# Shaping a nanobody against a bacterial DUF3006 protein

The target is a small bacterial protein containing a DUF3006 domain. Its modelled binding site spans short strands, neighbouring loops, a helix rich in charged residues and the C-terminal tail.

Target sequence: MTTRATLDRIEDDIAVLVVEGRELTRPLSDLPAGIREGDVLDLDTLEVDPEATEALREEVRRAREKATRGKKPPPAGSFDL

Starting nanobody: QVQLVESGGGLVQPGGSLRLSCAASGFDFSKYFMTWVRQAPGKGPEWIADIGNGGPAIRDDSTKGRFTISRDNAKNTLYLQMTSLKPEDTALYYCTADKDFLRGPGGGAPYRGPGTQVTVSS

Here is the predicted structure of the unmutated complex.
Amino acid sequence: MTTRATLDRIEDDIAVLVVEGRELTRPLSDLPAGIREGDVLDLDTLEVDPEATEALREEVRRAREKATRGKKPPPAGSFDL
Amino acid sequence: QVQLVESGGGLVQPGGSLRLSCAASGFDFSKYFMTWVRQAPGKGPEWIADIGNGGPAIRDDSTKGRFTISRDNAKNTLYLQMTSLKPEDTALYYCTADKDFLRGPGGGAPYRGPGTQVTVSS
């Protein structure tokens, strides 16, 4: 049995991970070298799971494409958020 | 003001190469998750590649290793190196900037440039 975490963002030397919708923090130095946002980790081994990482990236990619479908793009280079 | 400006597109023969650039200003580029997206006529947007703050991106989802994303945070510039171009790669290519990987395109309105056209034809 493995517990999966997703690296959501990096703030300075702190990795913000998401596990089942909850945020956890860990020192970035505790994680594998070369880790990047969107990687899925096995929390027991602290190793990146390539298959789970690819599945998540595909899911997120499709969600982002769906969210932007049919929307007028913002004006080039400048917009208020 | 936030600004993203893509360049480097053009007309190229099949098998050719292009390097696209996305110049950013008006925000802390180094802290944003960056993506390249393309949209062919009559099709929806297709997310191609991303690169985060955690290190160099070497993952290429839809191009089977033909495209390489990189960034130069000192120049606030995102790159897409495209090789072995095919007619199917013809599209408008644009970059986006988001704060977080899981929260979709920036939790509100993602930053997006106007794009640069790539046309692969004989």
């Amino acid at each position: 049995m493995t517990t999966r975490a997703t690296l959501d963002r990096i703030e300075d030397d702190i990795a913000v991970l998401v596990v089942e919708g909850r945020e956890l923090t860990r020192p970035l130095s505790d994680l594998p070298a070369g880790i990047r946002e969107g990687d899925v980790l096995d929390l027991d081994t602290l190793e990146v799971d390539p298959e789970a990482t690819e599945a998540l990236r595909e899911e997120v990619r499709r969600a982002r494409e769906k969210a932007t479908r049919g929307k007028k793009p913002p004006p080039a280079g400048s917009f208020d958020l | 003001q936030v600004q993203l400006v893509e360049s480097g597109g053009g007309l190229v023969q099949p098998g050719g190469s292009l390097r696209l650039s996305c110049a950013a200003s008006g925000f802390d580029f180094s802290k944003y998750f960056m993506t390249w997206v393309r949209q062919a006529p009559g099709k929806g947007p297709e997310w191609i590649a991303d690169i985060g703050n955690g290190g160099p991106a070497i993952r290429d989802d839809s191009t089977k290793g033909r495209f390489t994303i990189s960034r130069d945070n000192a120049k606030n510039t995102l790159y897409l190196q495209m090789t072995s171009l095919k007619p199917e790669d013809t599209a408008l290519y644009y970059c986006t900037a988001d704060k977080d990987f899981l929260r979709g395109p920036g939790g509100g309105a993602p930053y997006r440039g106007p794009g640069t056209q790539v046309t692969v034809s004989s």

All structures and binding effects here are computed, not measured, and may be mistaken. Residues are numbered sequentially along each chain, not by an antibody scheme. Each step makes one or two swaps in the template, the best design so far.

## Step 1: Arg59Lys and Asp98Tyr

In the binder, CDR2 Arg59 forms a salt bridge with target Asp39 and lies against target Arg57, while CDR3 Asp98 grazes target Arg64. Swapping both leaves predicted affinity about level, and the template stays. Tyr98 hydrogen-bonds to target Arg64, but Lys59 makes little contact and the pose shifts, so gains and losses may cancel.

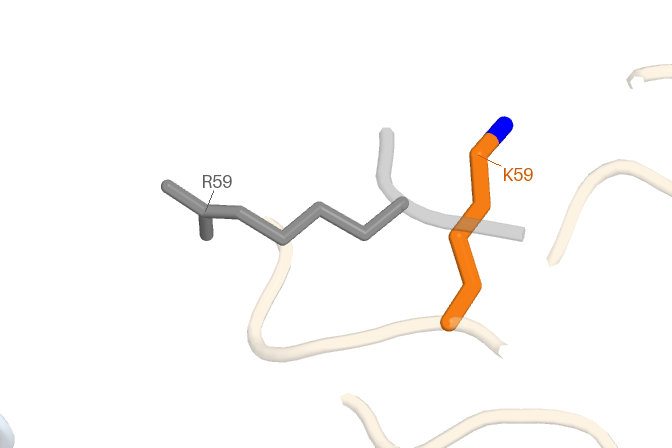
Arg59Lys, with the old binder overlaid on the new pose; old side chains are gray, new ones orange and target residues blue, though none is near enough to appear here. Here and below, any dashes link polar atoms that lie close in one sampled model; the text goes by what most predictions agree on, which may be fewer bonds.

## Step 2: Pro105Ile

Pro105 in CDR3 rests on target Arg64. Isoleucine brings no clear predicted change and is not kept. It lies against target Glu59 and Val60 instead, perhaps trading one helix contact for another of similar value.

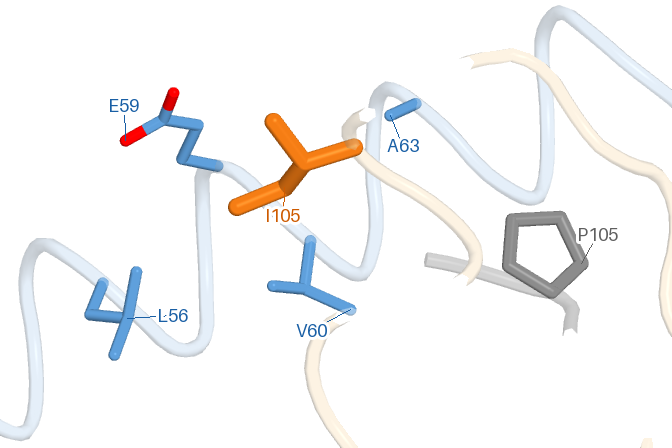
Pro105Ile beside target Leu56, Glu59, Val60 and Ala63, with the old binder overlaid on the new pose.

## Step 3: Gly52Arg and Gly104Tyr

CDR2 Gly52 brushes target Glu37, and the backbone of CDR3 Gly104 hydrogen-bonds to target Arg64. The pair is expected to reduce affinity and is dropped. No reliable pose emerges; either large side chain could be crowding the interface.

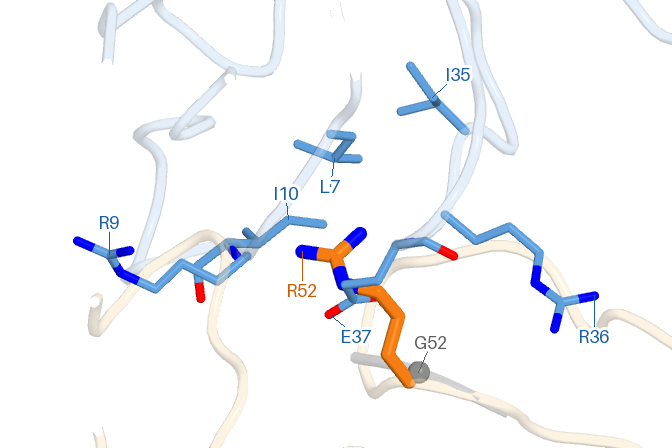
Gly52Arg overlaid on the earlier pose, among target Leu7, Arg9, Ile10, Ile35, Arg36 and Glu37.

## Step 4: Ala57Ser

Ala57 in CDR2 makes only glancing contact with target Arg36. Serine gives a predicted gain and enters the template. It hydrogen-bonds to target Arg57, suggesting that a small polar group suits this charged surface.

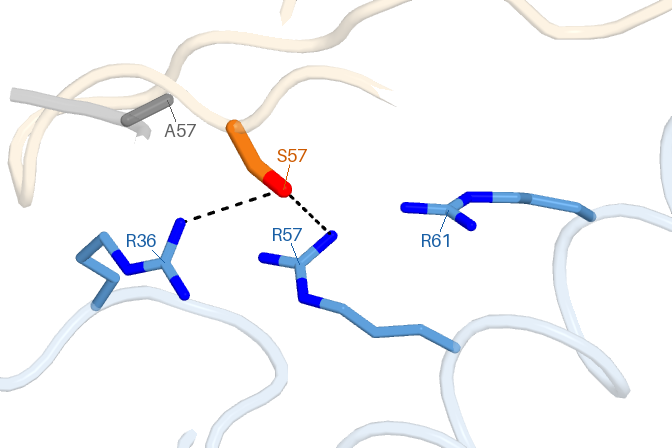
Ala57Ser with target Arg36, Arg57 and Arg61.

## Step 5: Phe101Asn

CDR3 Phe101 nestles among target Asp8, Glu37, Gly38, Leu56, Arg57 and Val60. Asparagine causes a large predicted loss, so phenylalanine stays. The variant cannot be placed with confidence, plausibly because a small amide cannot fill the ring's pocket between strands and helix.

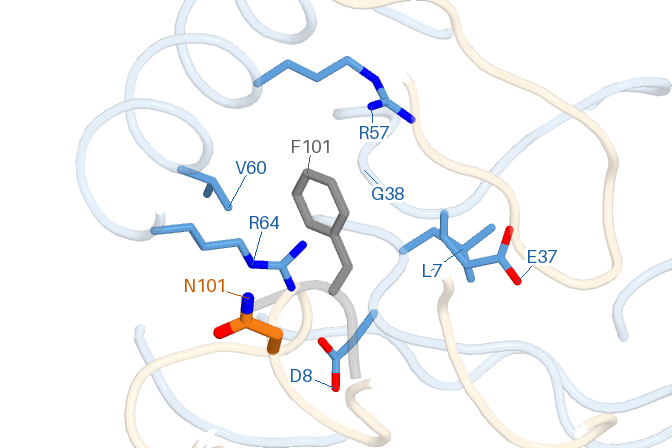
Phe101Asn overlaid on the earlier pose, with target Leu7, Asp8, Glu37, Gly38, Arg57, Val60 and Arg64.

## Step 6: Asp100Asn and Pro105Ile

CDR3 Asp100 pairs with target Arg9 but sits against the like charge of target Asp8; binder Pro105 touches target Arg64 and Ala67. Together the swaps are expected to enhance affinity, and both are carried forward.

Asn100 hydrogen-bonds to target Asp8 and still touches Arg9, while Ile105 meets target Glu59 and Val60. Relief of charge repulsion is a plausible reason, since Pro105Ile alone was neutral earlier, but neither swap is isolated on this template.

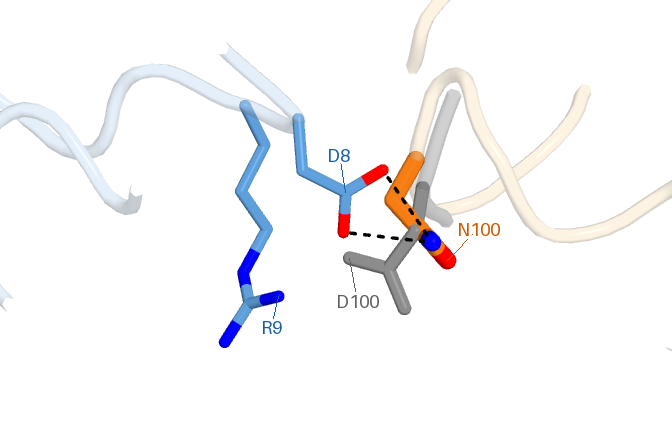
Asp100Asn with target Asp8 and Arg9.

## Step 7: Gly55Leu

Gly55 in CDR2 scarcely reaches target Arg36. A predicted gain puts leucine in the template. It rests on target Gly34 and makes a backbone-to-backbone hydrogen bond with target Ile35, probably fastening CDR2 to this loop.

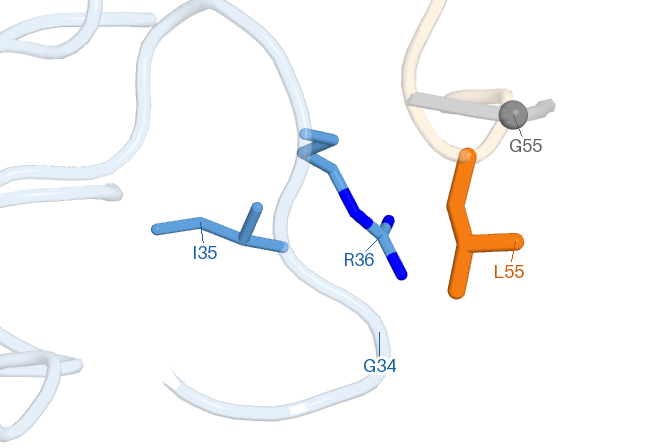
Gly55Leu with target Gly34, Ile35 and Arg36.

## Step 8: Gly52Arg and Arg59Lys

Binder Gly52 still brushes target Glu37, while binder Arg59 now lies against target Arg61 and forms a salt bridge with target Glu65. The predicted loss is large, and neither swap is kept. No dependable pose results. Arg52, shared with step 3, is the suspect, although Lys59 may contribute.

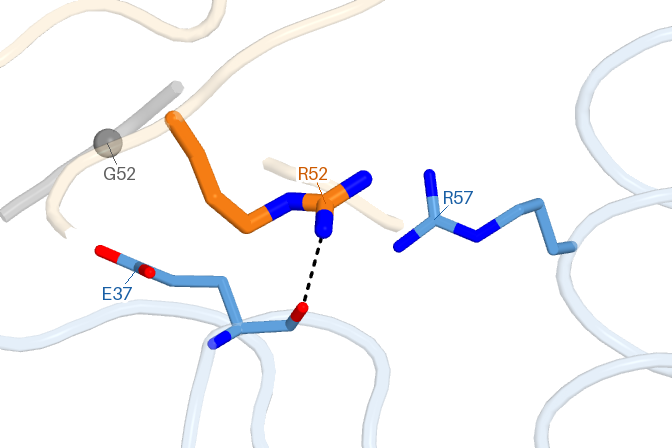
Gly52Arg with target Glu37 and Arg57.

## Step 9: Gly54Leu

The backbone of CDR2 Gly54 hydrogen-bonds to target Glu37. Leucine is expected to reduce affinity and is set aside. It reaches target Ile10, Leu28, Ile35, Arg36 and Glu37, but binder Asn53 and Leu55 lose their hydrogen bonds to the target backbone. The added packing apparently does not make up for disturbing these neighbours.

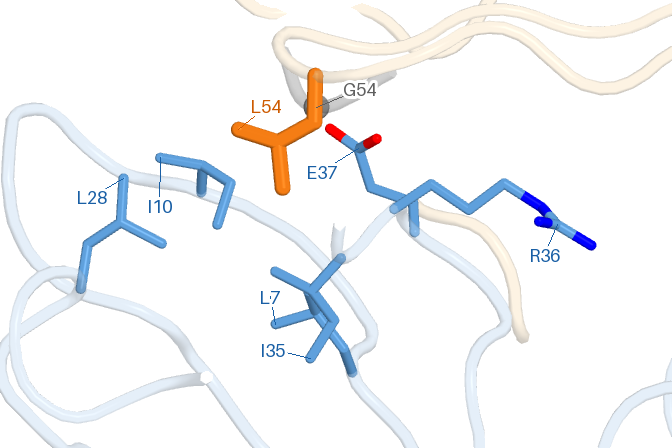
Gly54Leu with target Leu7, Ile10, Leu28, Ile35, Arg36 and Glu37.

## Step 10: Pro110Asp and Tyr111Lys

In CDR3, Pro110 has no consistent target contact, and Tyr111 skims the target's tail at Phe79, Asp80 and Leu81. The pair yields a predicted gain and joins the template. Lys111 hydrogen-bonds to target Ser78, while Asp110 lightly touches target Ser78 and Phe79. The new bond or an altered loop shape could be responsible.

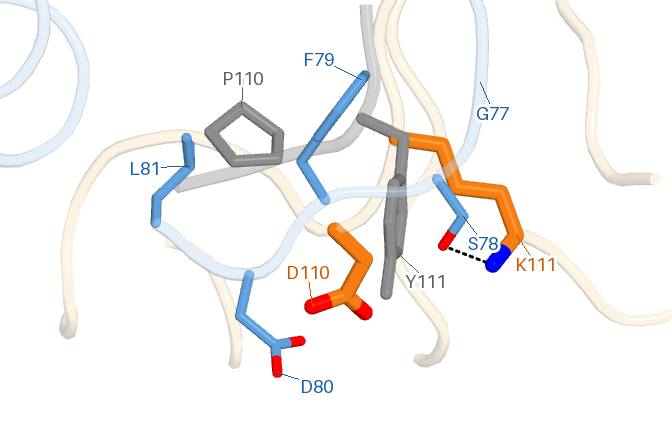
Tyr111Lys and Pro110Asp with target Gly77, Ser78, Phe79, Asp80 and Leu81.

## Step 11: Ile105Gly

Binder Ile105 lies against target Glu59 and Val60. Removing its side chain is expected to reduce affinity sharply, so isoleucine remains. Glycine makes no lasting contact, and the cost probably reflects lost packing on the helix and a more flexible CDR3.

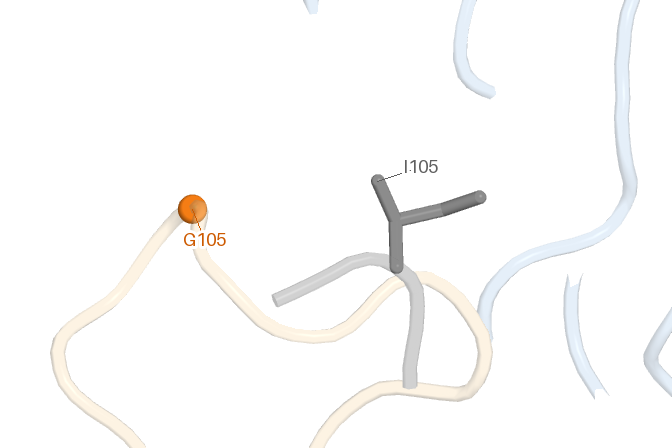
Ile105Gly, with the old binder overlaid on the new pose and no target residue near enough to draw.

## Step 12: Gly104Ala

Binder Gly104 now sits just within reach of target Val60, Ala63 and Arg64. Alanine brings a large predicted loss and is discarded. The model finds no trustworthy pose. Such sensitivity to one methyl group suggests either tight space or a backbone turn that needs glycine.

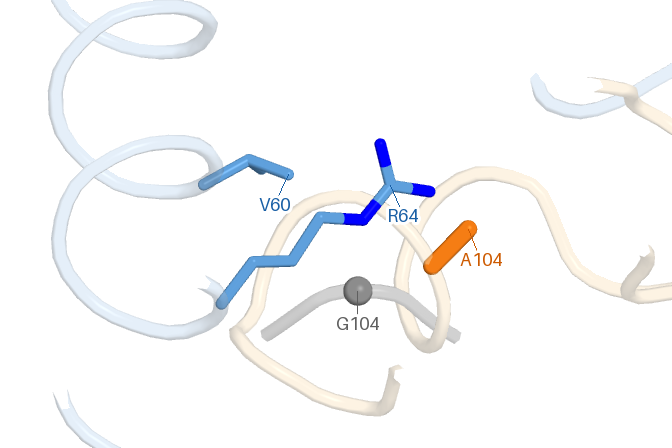
Gly104Ala overlaid on the earlier pose, with target Val60 and Arg64.

## Step 13: Gly108Val

CDR3 Gly108 lightly touches target Ala63, Arg64, Ala67, Thr68 and Leu81. Valine gives a predicted loss, leaving the template unchanged. It only grazes target Arg64 and Ala67, and binder Ile105 loses contact with target Glu59. The branched side chain may distort the loop.

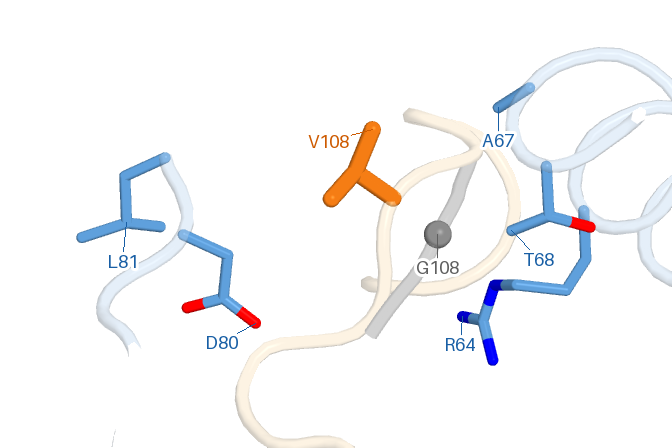
Gly108Val with target Arg64, Ala67, Thr68, Asp80 and Leu81.

## Step 14: Asp110Asn

Binder Asp110 has only marginal contact with target Ser78 and Phe79. Asparagine is expected to reduce affinity greatly, so aspartate stays. Asn110 brushes target Thr68, and binder Lys111 gains contact with target Leu81; neither explains the loss. The negative charge may matter for loop shape or longer-range attraction.

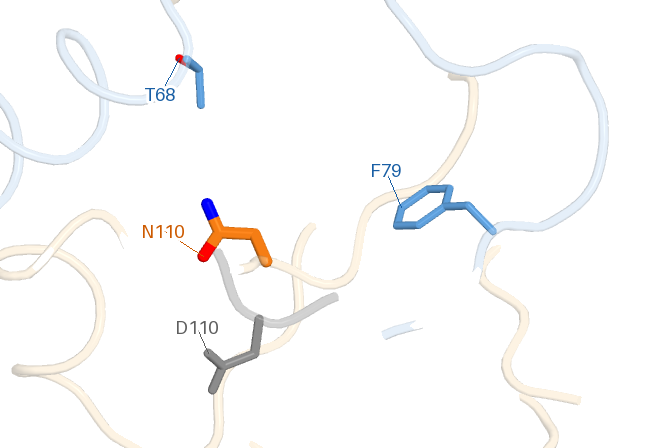
Asp110Asn with target Thr68 and Phe79.

## Step 15: Gly52Phe

Binder Gly52, at the fringe of target Glu37, is now swapped alone. A large predicted loss follows, and glycine is retained. As in both variants with arginine here, there is no reliable pose, which suggests that bulk fits poorly whether charged or aromatic.

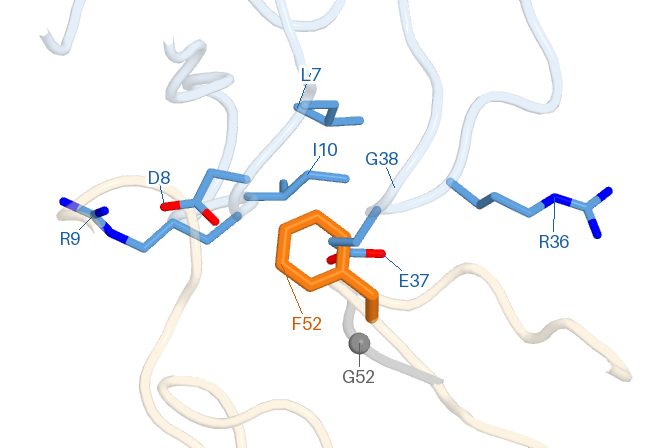
Gly52Phe overlaid on the earlier pose, among target Leu7, Asp8, Arg9, Ile10, Arg36, Glu37 and Gly38.

## Step 16: Gly104Arg

Binder Gly104 skirts target Val60, Ala63 and Arg64. Arginine produces a large predicted loss and is not adopted. It leans on target Val60 but brings positive charge near target Arg64, and binder Trp47 loses a hydrogen bond to target Glu65. Repulsion may contribute, but neutral alanine also fares badly, so losing glycine is the likelier common cause.

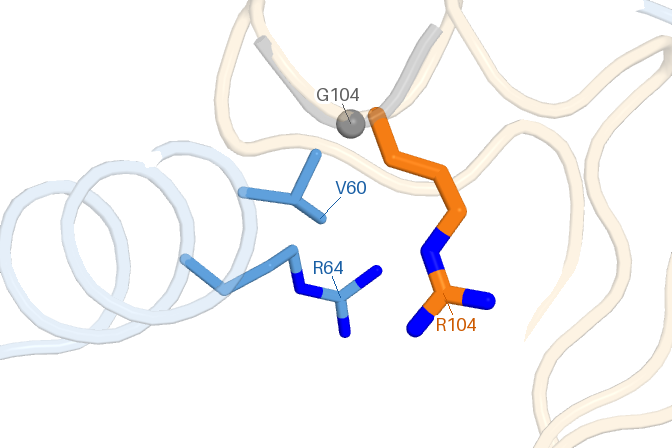
Gly104Arg with target Val60 and Arg64.

## Step 17: Phe101Ile

Binder Phe101 bridges from target Asp8, Glu37 and Gly38 to the helix. Isoleucine is expected to reduce affinity substantially, and the template holds. It keeps those contacts outside the helix but no longer reaches target Leu56, Arg57 or Val60. Taken with the asparagine result, this suggests that the pocket needs the ring's size and shape, beyond hydrophobicity alone.

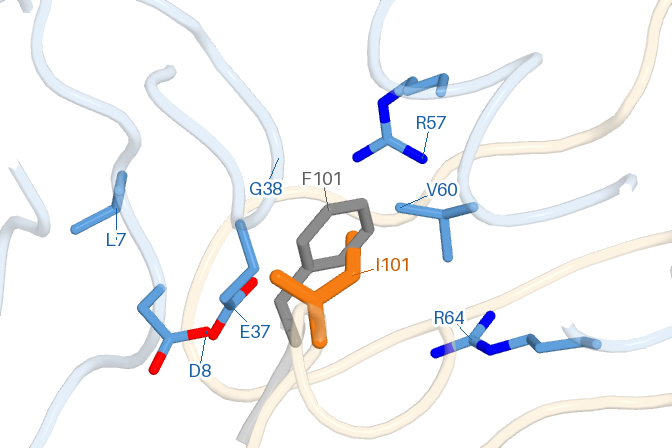
Phe101Ile with target Leu7, Asp8, Glu37, Gly38, Arg57, Val60 and Arg64.

## Step 18: Asp98Phe

In this template, binder Asp98 forms a salt bridge with target Arg64. Phenylalanine gives a predicted loss and is dropped. Its ring lies against that arginine, probably a poor substitute for charge pairing. Tyrosine was tolerated in the double swap of step 1, but that template had no such bridge to lose.

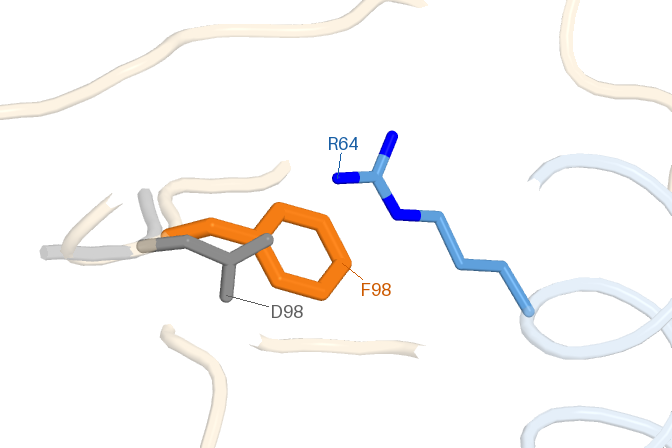
Asp98Phe with target Arg64.

## The resulting design

The best design carries Gly55Leu, Ala57Ser, Asp100Asn, Pro105Ile, Pro110Asp and Tyr111Lys. It shows a large predicted gain over the start, and its interface is modelled with confidence.

Final nanobody: QVQLVESGGGLVQPGGSLRLSCAASGFDFSKYFMTWVRQAPGKGPEWIADIGNGLPSIRDDSTKGRFTISRDNAKNTLYLQMTSLKPEDTALYYCTADKNFLRGIGGGADKRGPGTQVTVSS

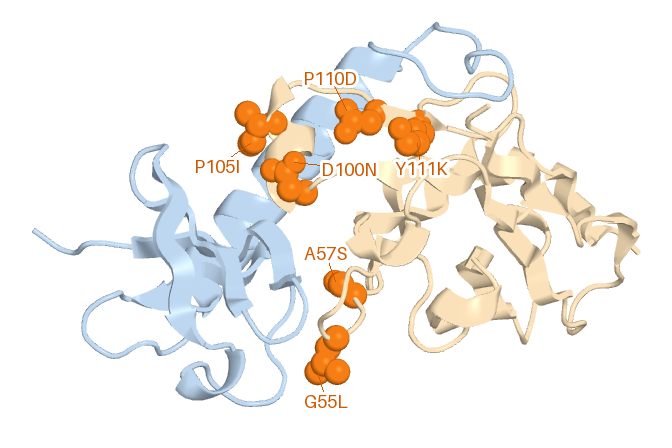
The final complex, with the target pale blue, the binder pale orange and side chains that differ from the start as orange spheres.

## What this target wants from a binder

The predictions favor a hydrophobic core in CDR3: an aromatic ring at binder position 101 between the target's strands and helix, and isoleucine at 105 against target Glu59 and Val60. Binder Leu102 adds packing beside them, and framework Pro45 and Trp47 cover the helix farther along, though these three are never varied.

Around that core, they favor polar groups matched to their neighbours: binder Ser57 with target Arg57, and binder Asp98 with target Arg64. Binder Asn100 beside target Asp8 and binder Lys111 beside target Ser78 also fit, although each arrives in a double swap. Aspartate is strongly preferred to asparagine at binder position 110 despite scant contact, and leucine at 55 suits the target loop around Gly34.

The predictions argue against bulk at binder glycines 52, 54 and 108, and against even a methyl group at 104. They also disfavor shrinking the side chains at 101 and 105, or giving up a salt bridge or backbone hydrogen bonds for extra packing.